The site on this target, a polymerase beta nucleotidyltransferase domain-containing protein from the PVC group, is a mostly helical surface where aromatic and aliphatic side chains lie beside charges of both signs. A binder has to cover the greasy parts without stranding a charge or pressing it against its like.

Target sequence: MGISKKYLAENFVPVHFDPERLAAVLKEQLPVVDFCFLMGSAADGIVNAYSDLDLAFYLMGKSSYSFYTQAMEAVRSVVPDVRCDIGILNSAEPIYRFEALKGRLLFARDQERYVTFFSKTCREYESQMFDYERQLKYRRACLATG

Starting minibinder, 89 residues: MPEELEKILKEAQKKSGGNFEEIIKLFIKAIKKLRKKKGKSGRLSEEEIDQILKIFLKVKFESSQKNPKDLAKQYREIRRFLEEVFLKE

Structure prediction before any mutation:
């Protein structure tokens, strides 16, 4: 007979963490970050054992290799047993940036810069979705005739 | 006008308990009233709509409602309403 039901349940327990504690640590340790988000299910302070903790950062300067290491170390000081996935918002595609906006804002150093980013992202996302829907319409029409 | 709209939106948010539909009705009504009182056209430029939407985001940011689940959807709905009702050709 296979593994007990209790043992299997224990292997799939989600990791809980405090998003406010994470925000404080990231704000203190990563001065180059203007604002940042938790994305996906991590926005609620819960990460499944087999999923990454997804973070998106907007930087006040150029990113470097040392940034990724510093960010991962800061995250691990709060959430030690979870892999993290780090994205940079400054040059990201509108779809990715919009997914970050649907997440949890951890902190923003400047209200006006955050508001400008939010507004720009929503406008660009809508433009991209309008173009995508138009392209799908033409593809369907071509397939129906071809 | 920015300061007046900001005050009205903050008051609407407190009075409504955060009810999005009620806040929007009050916000649009206030915009119409202020523009009529100043003898301005009932239409807004895209720039004016962008400024009004920035006021909405500022109020939400200051209310400590940090990126509620529906904020991006609310932003897009307000923009669509403002464009439909007020946008100049």

The binder's third helix lies against the target's Tyr114, Val115 and Phe118, and its fourth reaches Phe98, Ser119, Cys122 and Glu126. Below, residues numbered 98 and up are the target's, and all edits are in the binder. Structures and outcomes alike are computed, not measured, and may be mistaken.

## Round 1: position 75

Should the binder carry tyrosine 75 to histidine, its predicted affinity will rise. Tyr75, on the fourth helix, packs against Phe118, Ser119 and Cys122 and hydrogen-bonds to Ser119. Histidine gives up Phe118, keeps the rest and adds a hydrogen bond to Glu126. A compact ring with two polar nitrogens plausibly suits this spot, though the whole pose also shifts. This becomes the baseline.

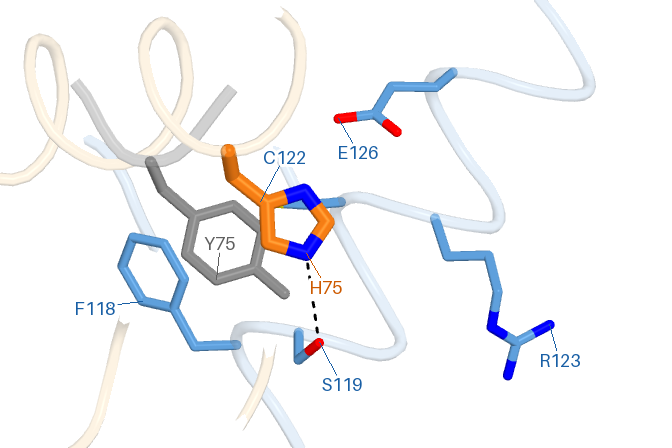
Tyrosine 75 to histidine, with the old side chain gray, the new one orange, and the target's Phe118, Ser119, Cys122, Arg123 and Glu126 blue. In every panel, a dashed line is a polar contact in that particular model; the text follows the consensus of the predictions, so the two can differ.

## Round 2: position 79

Following arginine 79 to lysine, predicted affinity drops far below the baseline. Arg79, a turn beyond His75, rests on Arg123 and forms a salt bridge with Glu126. Lysine keeps the charge, yet no reliable pose emerges, so charge alone apparently cannot reproduce that arrangement.

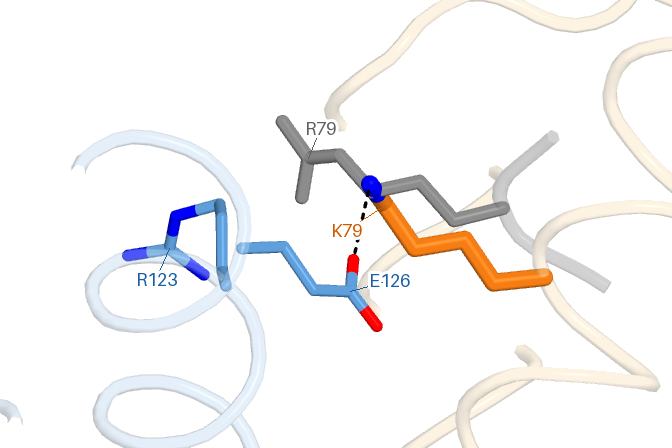
Arginine 79 to lysine, near Arg123 and Glu126.

## Round 3: position 61

Phenylalanine 61 to valine places the binder far below the baseline in predicted affinity. Phe61 spreads from the third helix across Tyr114, Val115 and Phe118. Valine is probably too short to cover that patch, and the complex loses its defined pose.

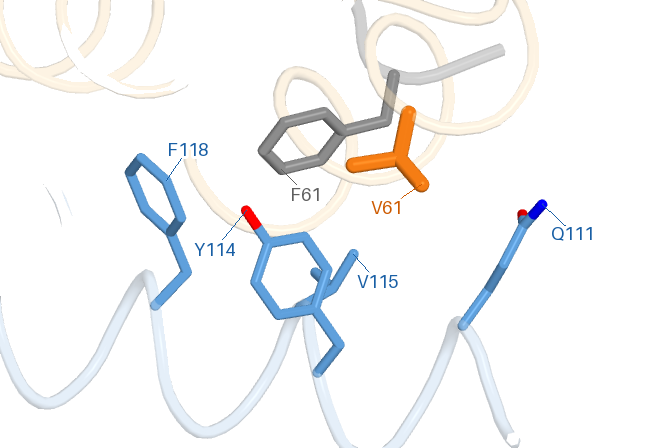
Phenylalanine 61 to valine, beside Tyr114, Val115 and Phe118.

## Round 4: positions 57, 61, 62 and 72

With leucine 57 to phenylalanine, phenylalanine 61 to tyrosine, glutamate 62 to valine and alanine 72 to isoleucine, expected affinity falls sharply. Leu57, Phe61 and Ala72 all touch Phe118, while Glu62 only grazes Gln111. Enlarging three neighbors together may crowd that ring, but there is no dependable pose and no edit can be singled out.

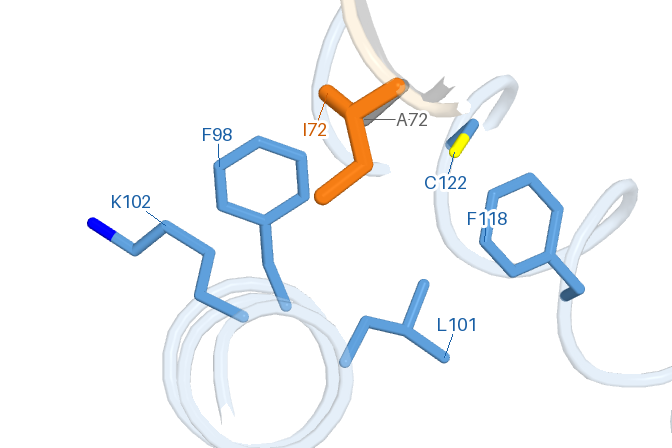
Alanine 72 to isoleucine, near Phe98, Phe118 and Cys122.

## Round 5: positions 53, 61, 68 and 79

After leucine 53 to aspartate, phenylalanine 61 to tyrosine, proline 68 to glutamate and arginine 79 to methionine, computed affinity decreases steeply. Leu53 skims Ser119 and Pro68 rests on Lys102. The set removes Arg79's salt bridge and brings a hydroxyl to Phe61's hydrophobic patch. Either could matter, and the binder finds no clear placement.

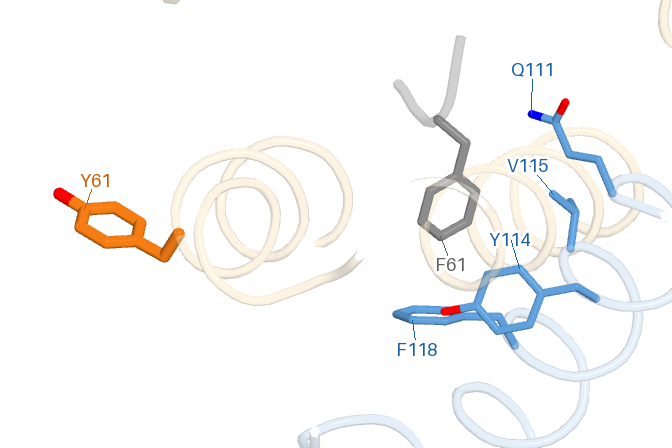
Phenylalanine 61 to tyrosine, laid onto the earlier pose beside Tyr114, Val115 and Phe118.

## Round 6: positions 9, 57, 61 and 72

Combining leucine 9 to alanine, leucine 57 to valine, phenylalanine 61 to proline and alanine 72 to valine puts predicted binding far beneath the baseline. Leu9 has no lasting target contact, but the others surround Phe118. Proline, which removes an aromatic ring and disrupts helices, is a likely though unproven reason that no convincing pose remains.

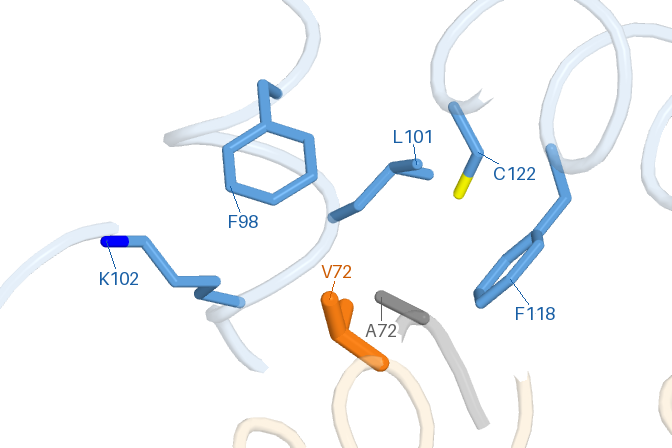
Alanine 72 to valine, near Phe98, Phe118 and Cys122.

## Round 7: positions 53, 57, 75 and 79

Should the binder carry leucine 53 to glutamine, leucine 57 to asparagine, histidine 75 to lysine and arginine 79 to tyrosine, its modelled affinity will fall a long way. Two leucines turn polar, and both of these fourth-helix partners of Glu126 are replaced. The pose is unresolved, and the losses cannot be separated.

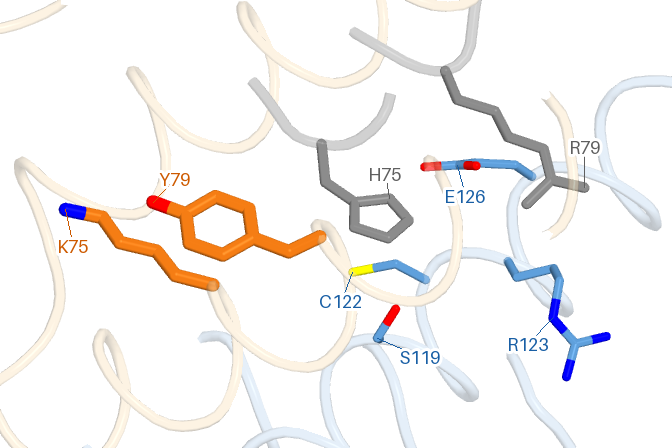
Histidine 75 to lysine and arginine 79 to tyrosine, laid onto the earlier pose near Ser119, Arg123 and Glu126.

## Round 8: position 57

Predicted affinity following leucine 57 to glutamate decreases greatly. Leu57 covers Val115, Phe118 and Ser119, none of which can neutralize a carboxylate. The cost of burying that charge probably explains why no stable placement is found.

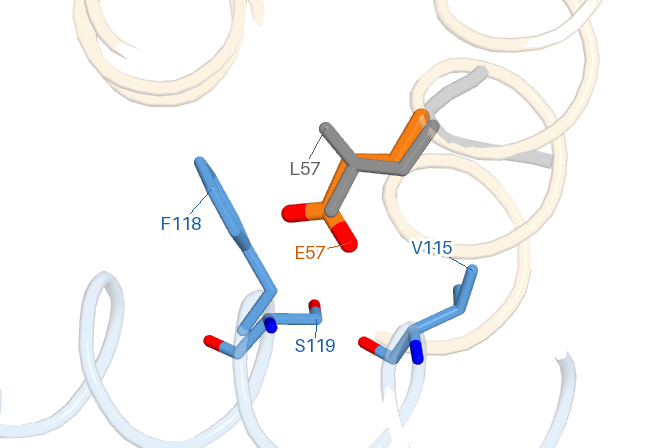
Leucine 57 to glutamate, laid onto the earlier pose against Val115, Phe118 and Ser119.

## Round 9: position 72

Alanine 72 to glutamate ranks below the baseline in predicted binding. Alanine sits against Phe98 and Phe118. Glutamate keeps Phe98 and reaches Cys122, but loses Phe118 and brings its charge close to Glu126, where repulsion is likely.

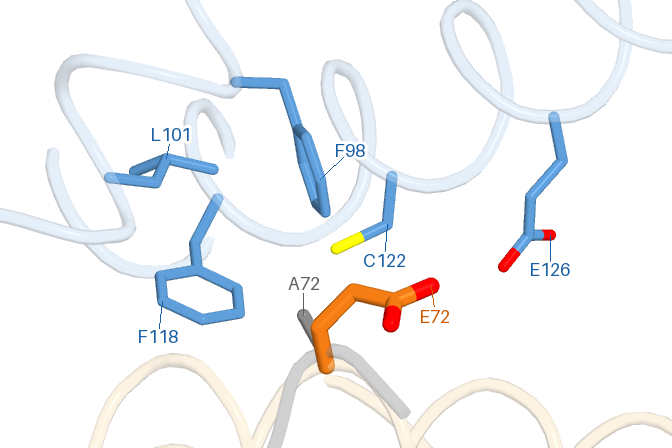
Alanine 72 to glutamate, near Phe98, Phe118, Cys122 and Glu126.

## Round 10: position 75

If the binder takes histidine 75 to leucine, its expected affinity will fall steeply. Leucine cannot make histidine's hydrogen bonds to Ser119 and Glu126, and no trustworthy pose survives. Hydrophobic bulk alone seems insufficient here.

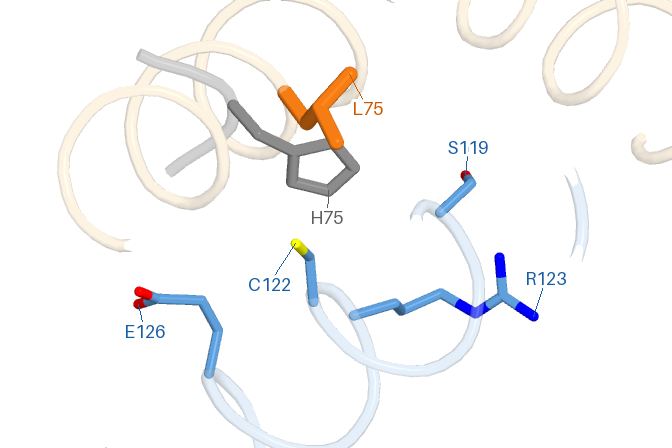
Histidine 75 to leucine, near Ser119, Cys122 and Glu126.

## Round 11: position 72

Following alanine 72 to isoleucine, now alone, predicted affinity increases. Isoleucine keeps Phe98 and Phe118 and adds Lys102 and Cys122, although Pro68 loses its contact with Lys102. It appears to fill space that alanine leaves empty, so round 4's loss presumably involved its companions. The baseline now carries His75 and Ile72.

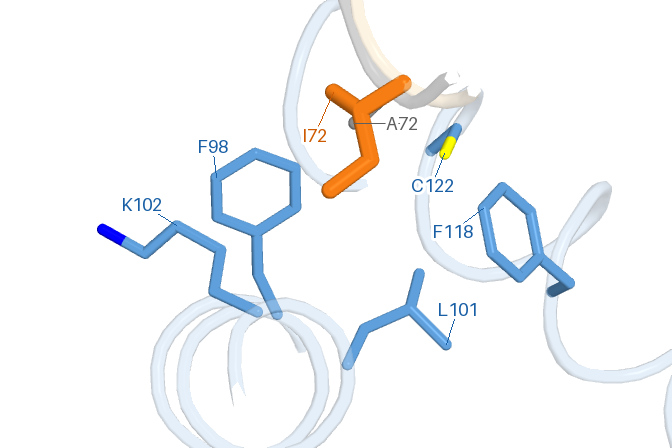
Alanine 72 to isoleucine, among Phe98, Lys102, Phe118 and Cys122.

## Round 12: positions 50, 57, 58 and 62

Aspartate 50 to asparagine, leucine 57 to glycine, lysine 58 to arginine and glutamate 62 to glutamine together land far below the baseline in computed affinity. Lys58 and Glu62 only brush the target. Losing Asp50's salt bridge to Arg123 and Leu57's entire side chain seems more consequential, but with no firm pose that remains a guess.

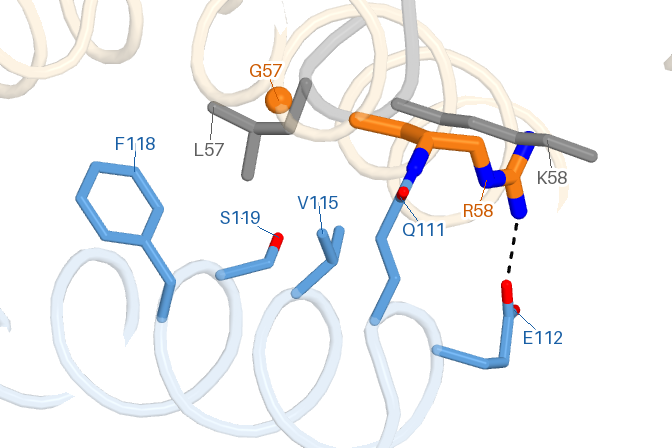
Leucine 57 to glycine and lysine 58 to arginine, near Gln111, Glu112, Val115 and Phe118.

## Round 13: position 72

Should the binder carry isoleucine 72 to valine, its predicted affinity will fall sharply. Valine still meets Phe98, Lys102 and Phe118, exchanging Cys122 for Leu101. Phe61 slides off Val115 and Phe118 toward Leu105, Ala108 and Gln111, and His75 stops packing on Ser119. One missing carbon may reseat the binder, though the contacts hardly explain so large a loss.

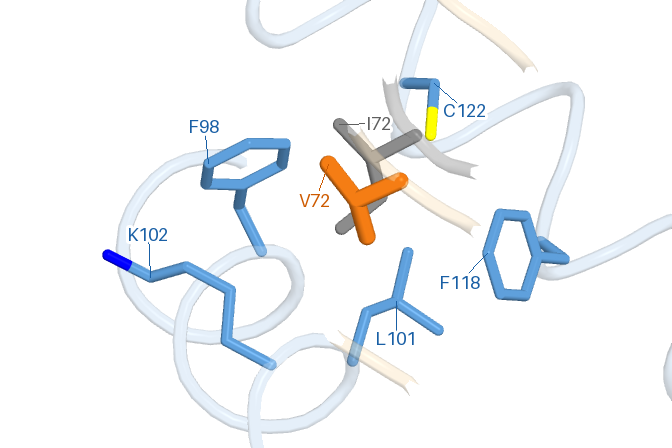
Isoleucine 72 to valine, among Phe98, Leu101, Lys102, Phe118 and Cys122.

## Round 14: positions 41, 54, 57 and 79

After serine 41 to proline, lysine 54 to valine, leucine 57 to valine and arginine 79 to aspartate, modelled affinity increases. By this stage Arg79 lies against Arg123, like charge beside like, without its Glu126 bridge. Aspartate makes a salt bridge to Arg123 instead, and Glu46 and Leu53 also engage that arginine.

Val57 keeps Val115 and Phe118 but releases Ser119, Val54 has a lighter hold on Val115 and Thr116 than lysine did, and Phe61 trades Phe118 for Leu105. Position 41, in a loop, stays clear of the target. The charge reversal is an attractive explanation, but it is not isolated. All four edits join the baseline.

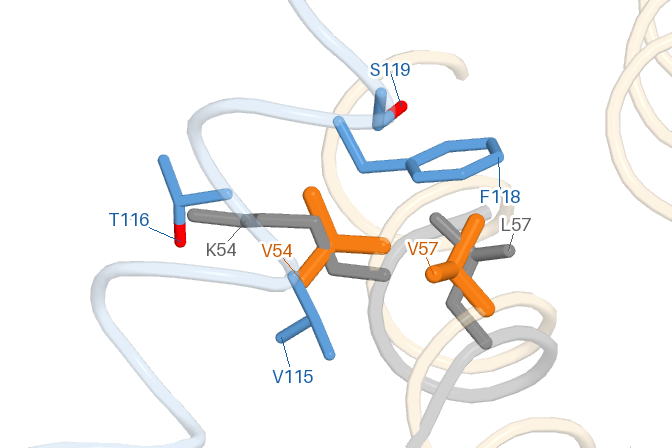
Leucine 57 to valine and lysine 54 to valine, against Val115, Thr116, Phe118 and Ser119.

## Round 15: position 83

Glutamate 83 to isoleucine comes out about level with the baseline in predicted affinity. A salt bridge to Arg123 becomes a glancing contact, perhaps tolerable because Glu46, Asp50 and Asp79 can also pair with that arginine. Glu83 stays.

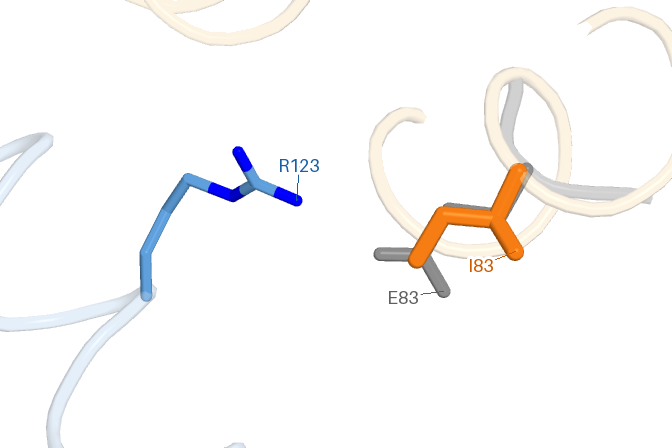
Glutamate 83 to isoleucine, beside Arg123.

## Round 16: position 46

With glutamate 46 to aspartate, expected affinity will hold roughly steady. On the third helix, a salt bridge to Arg123 gives way to a backbone hydrogen bond, again suggesting that an outer acid can be spared. Glu46 stays.

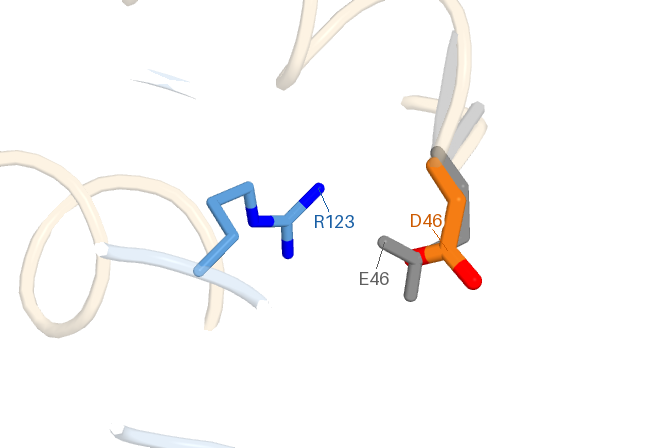
Glutamate 46 to aspartate, beside Arg123.

## Round 17: position 53

Predicted affinity following leucine 53 to phenylalanine decreases sharply. Both side chains pack on Arg123, but with the ring present, Asp79 and Glu83 lose their salt bridges to it. The extra bulk probably keeps the arginine from those partners.

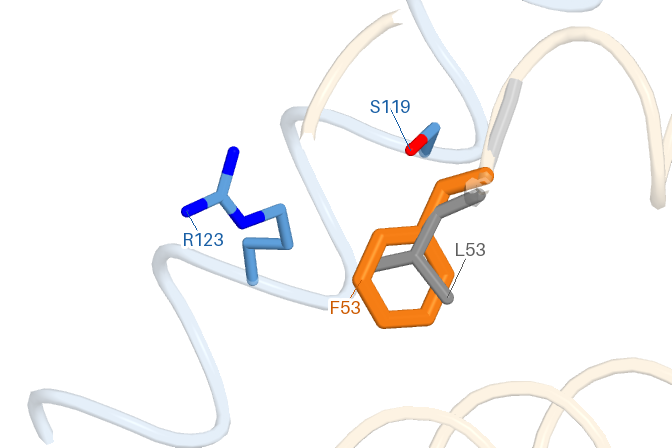
Leucine 53 to phenylalanine, near Ser119 and Arg123.

## What the target asks for

The best design comes from round 14 and is predicted to bind far better than the start, with a confidently modelled interface. It carries Pro41, Val54, Val57, Ile72, His75 and Asp79.

Final sequence: MPEELEKILKEAQKKSGGNFEEIIKLFIKAIKKLRKKKGKPGRLSEEEIDQILVIFVKVKFESSQKNPKDLIKQHREIDRFLEEVFLKE

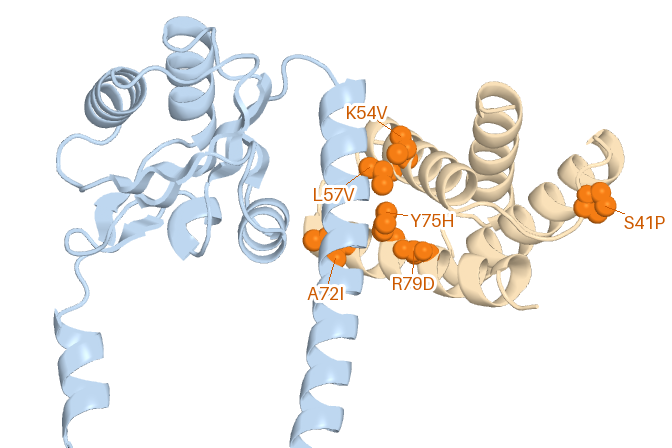
The final complex, with the target pale blue, the binder pale orange and side chains that differ from the start as orange spheres.

The predictions favor a closely fitted hydrophobic center: an aliphatic residue at 57 against Val115 and Phe118, phenylalanine at 61 over Tyr114 and Val115, and isoleucine at 72 between Phe98 and Phe118, with Leu71 alongside. At 75 they favor histidine, which hydrogen-bonds to Ser119 and packs on Cys122.

Around that center, the favored design matches charges. Leu53 rests on Arg123 amid acids at 46, 50, 79 and 83, of which 46 and 83 each tolerate a substitution. Arg76 and Arg80 pair with Glu126, and Lys58 with Glu112. The predictions argue against an acid at 57 or 72, valine in place of Phe61 or Ile72, leucine at 75, lysine at 79 and a bulky ring at 53.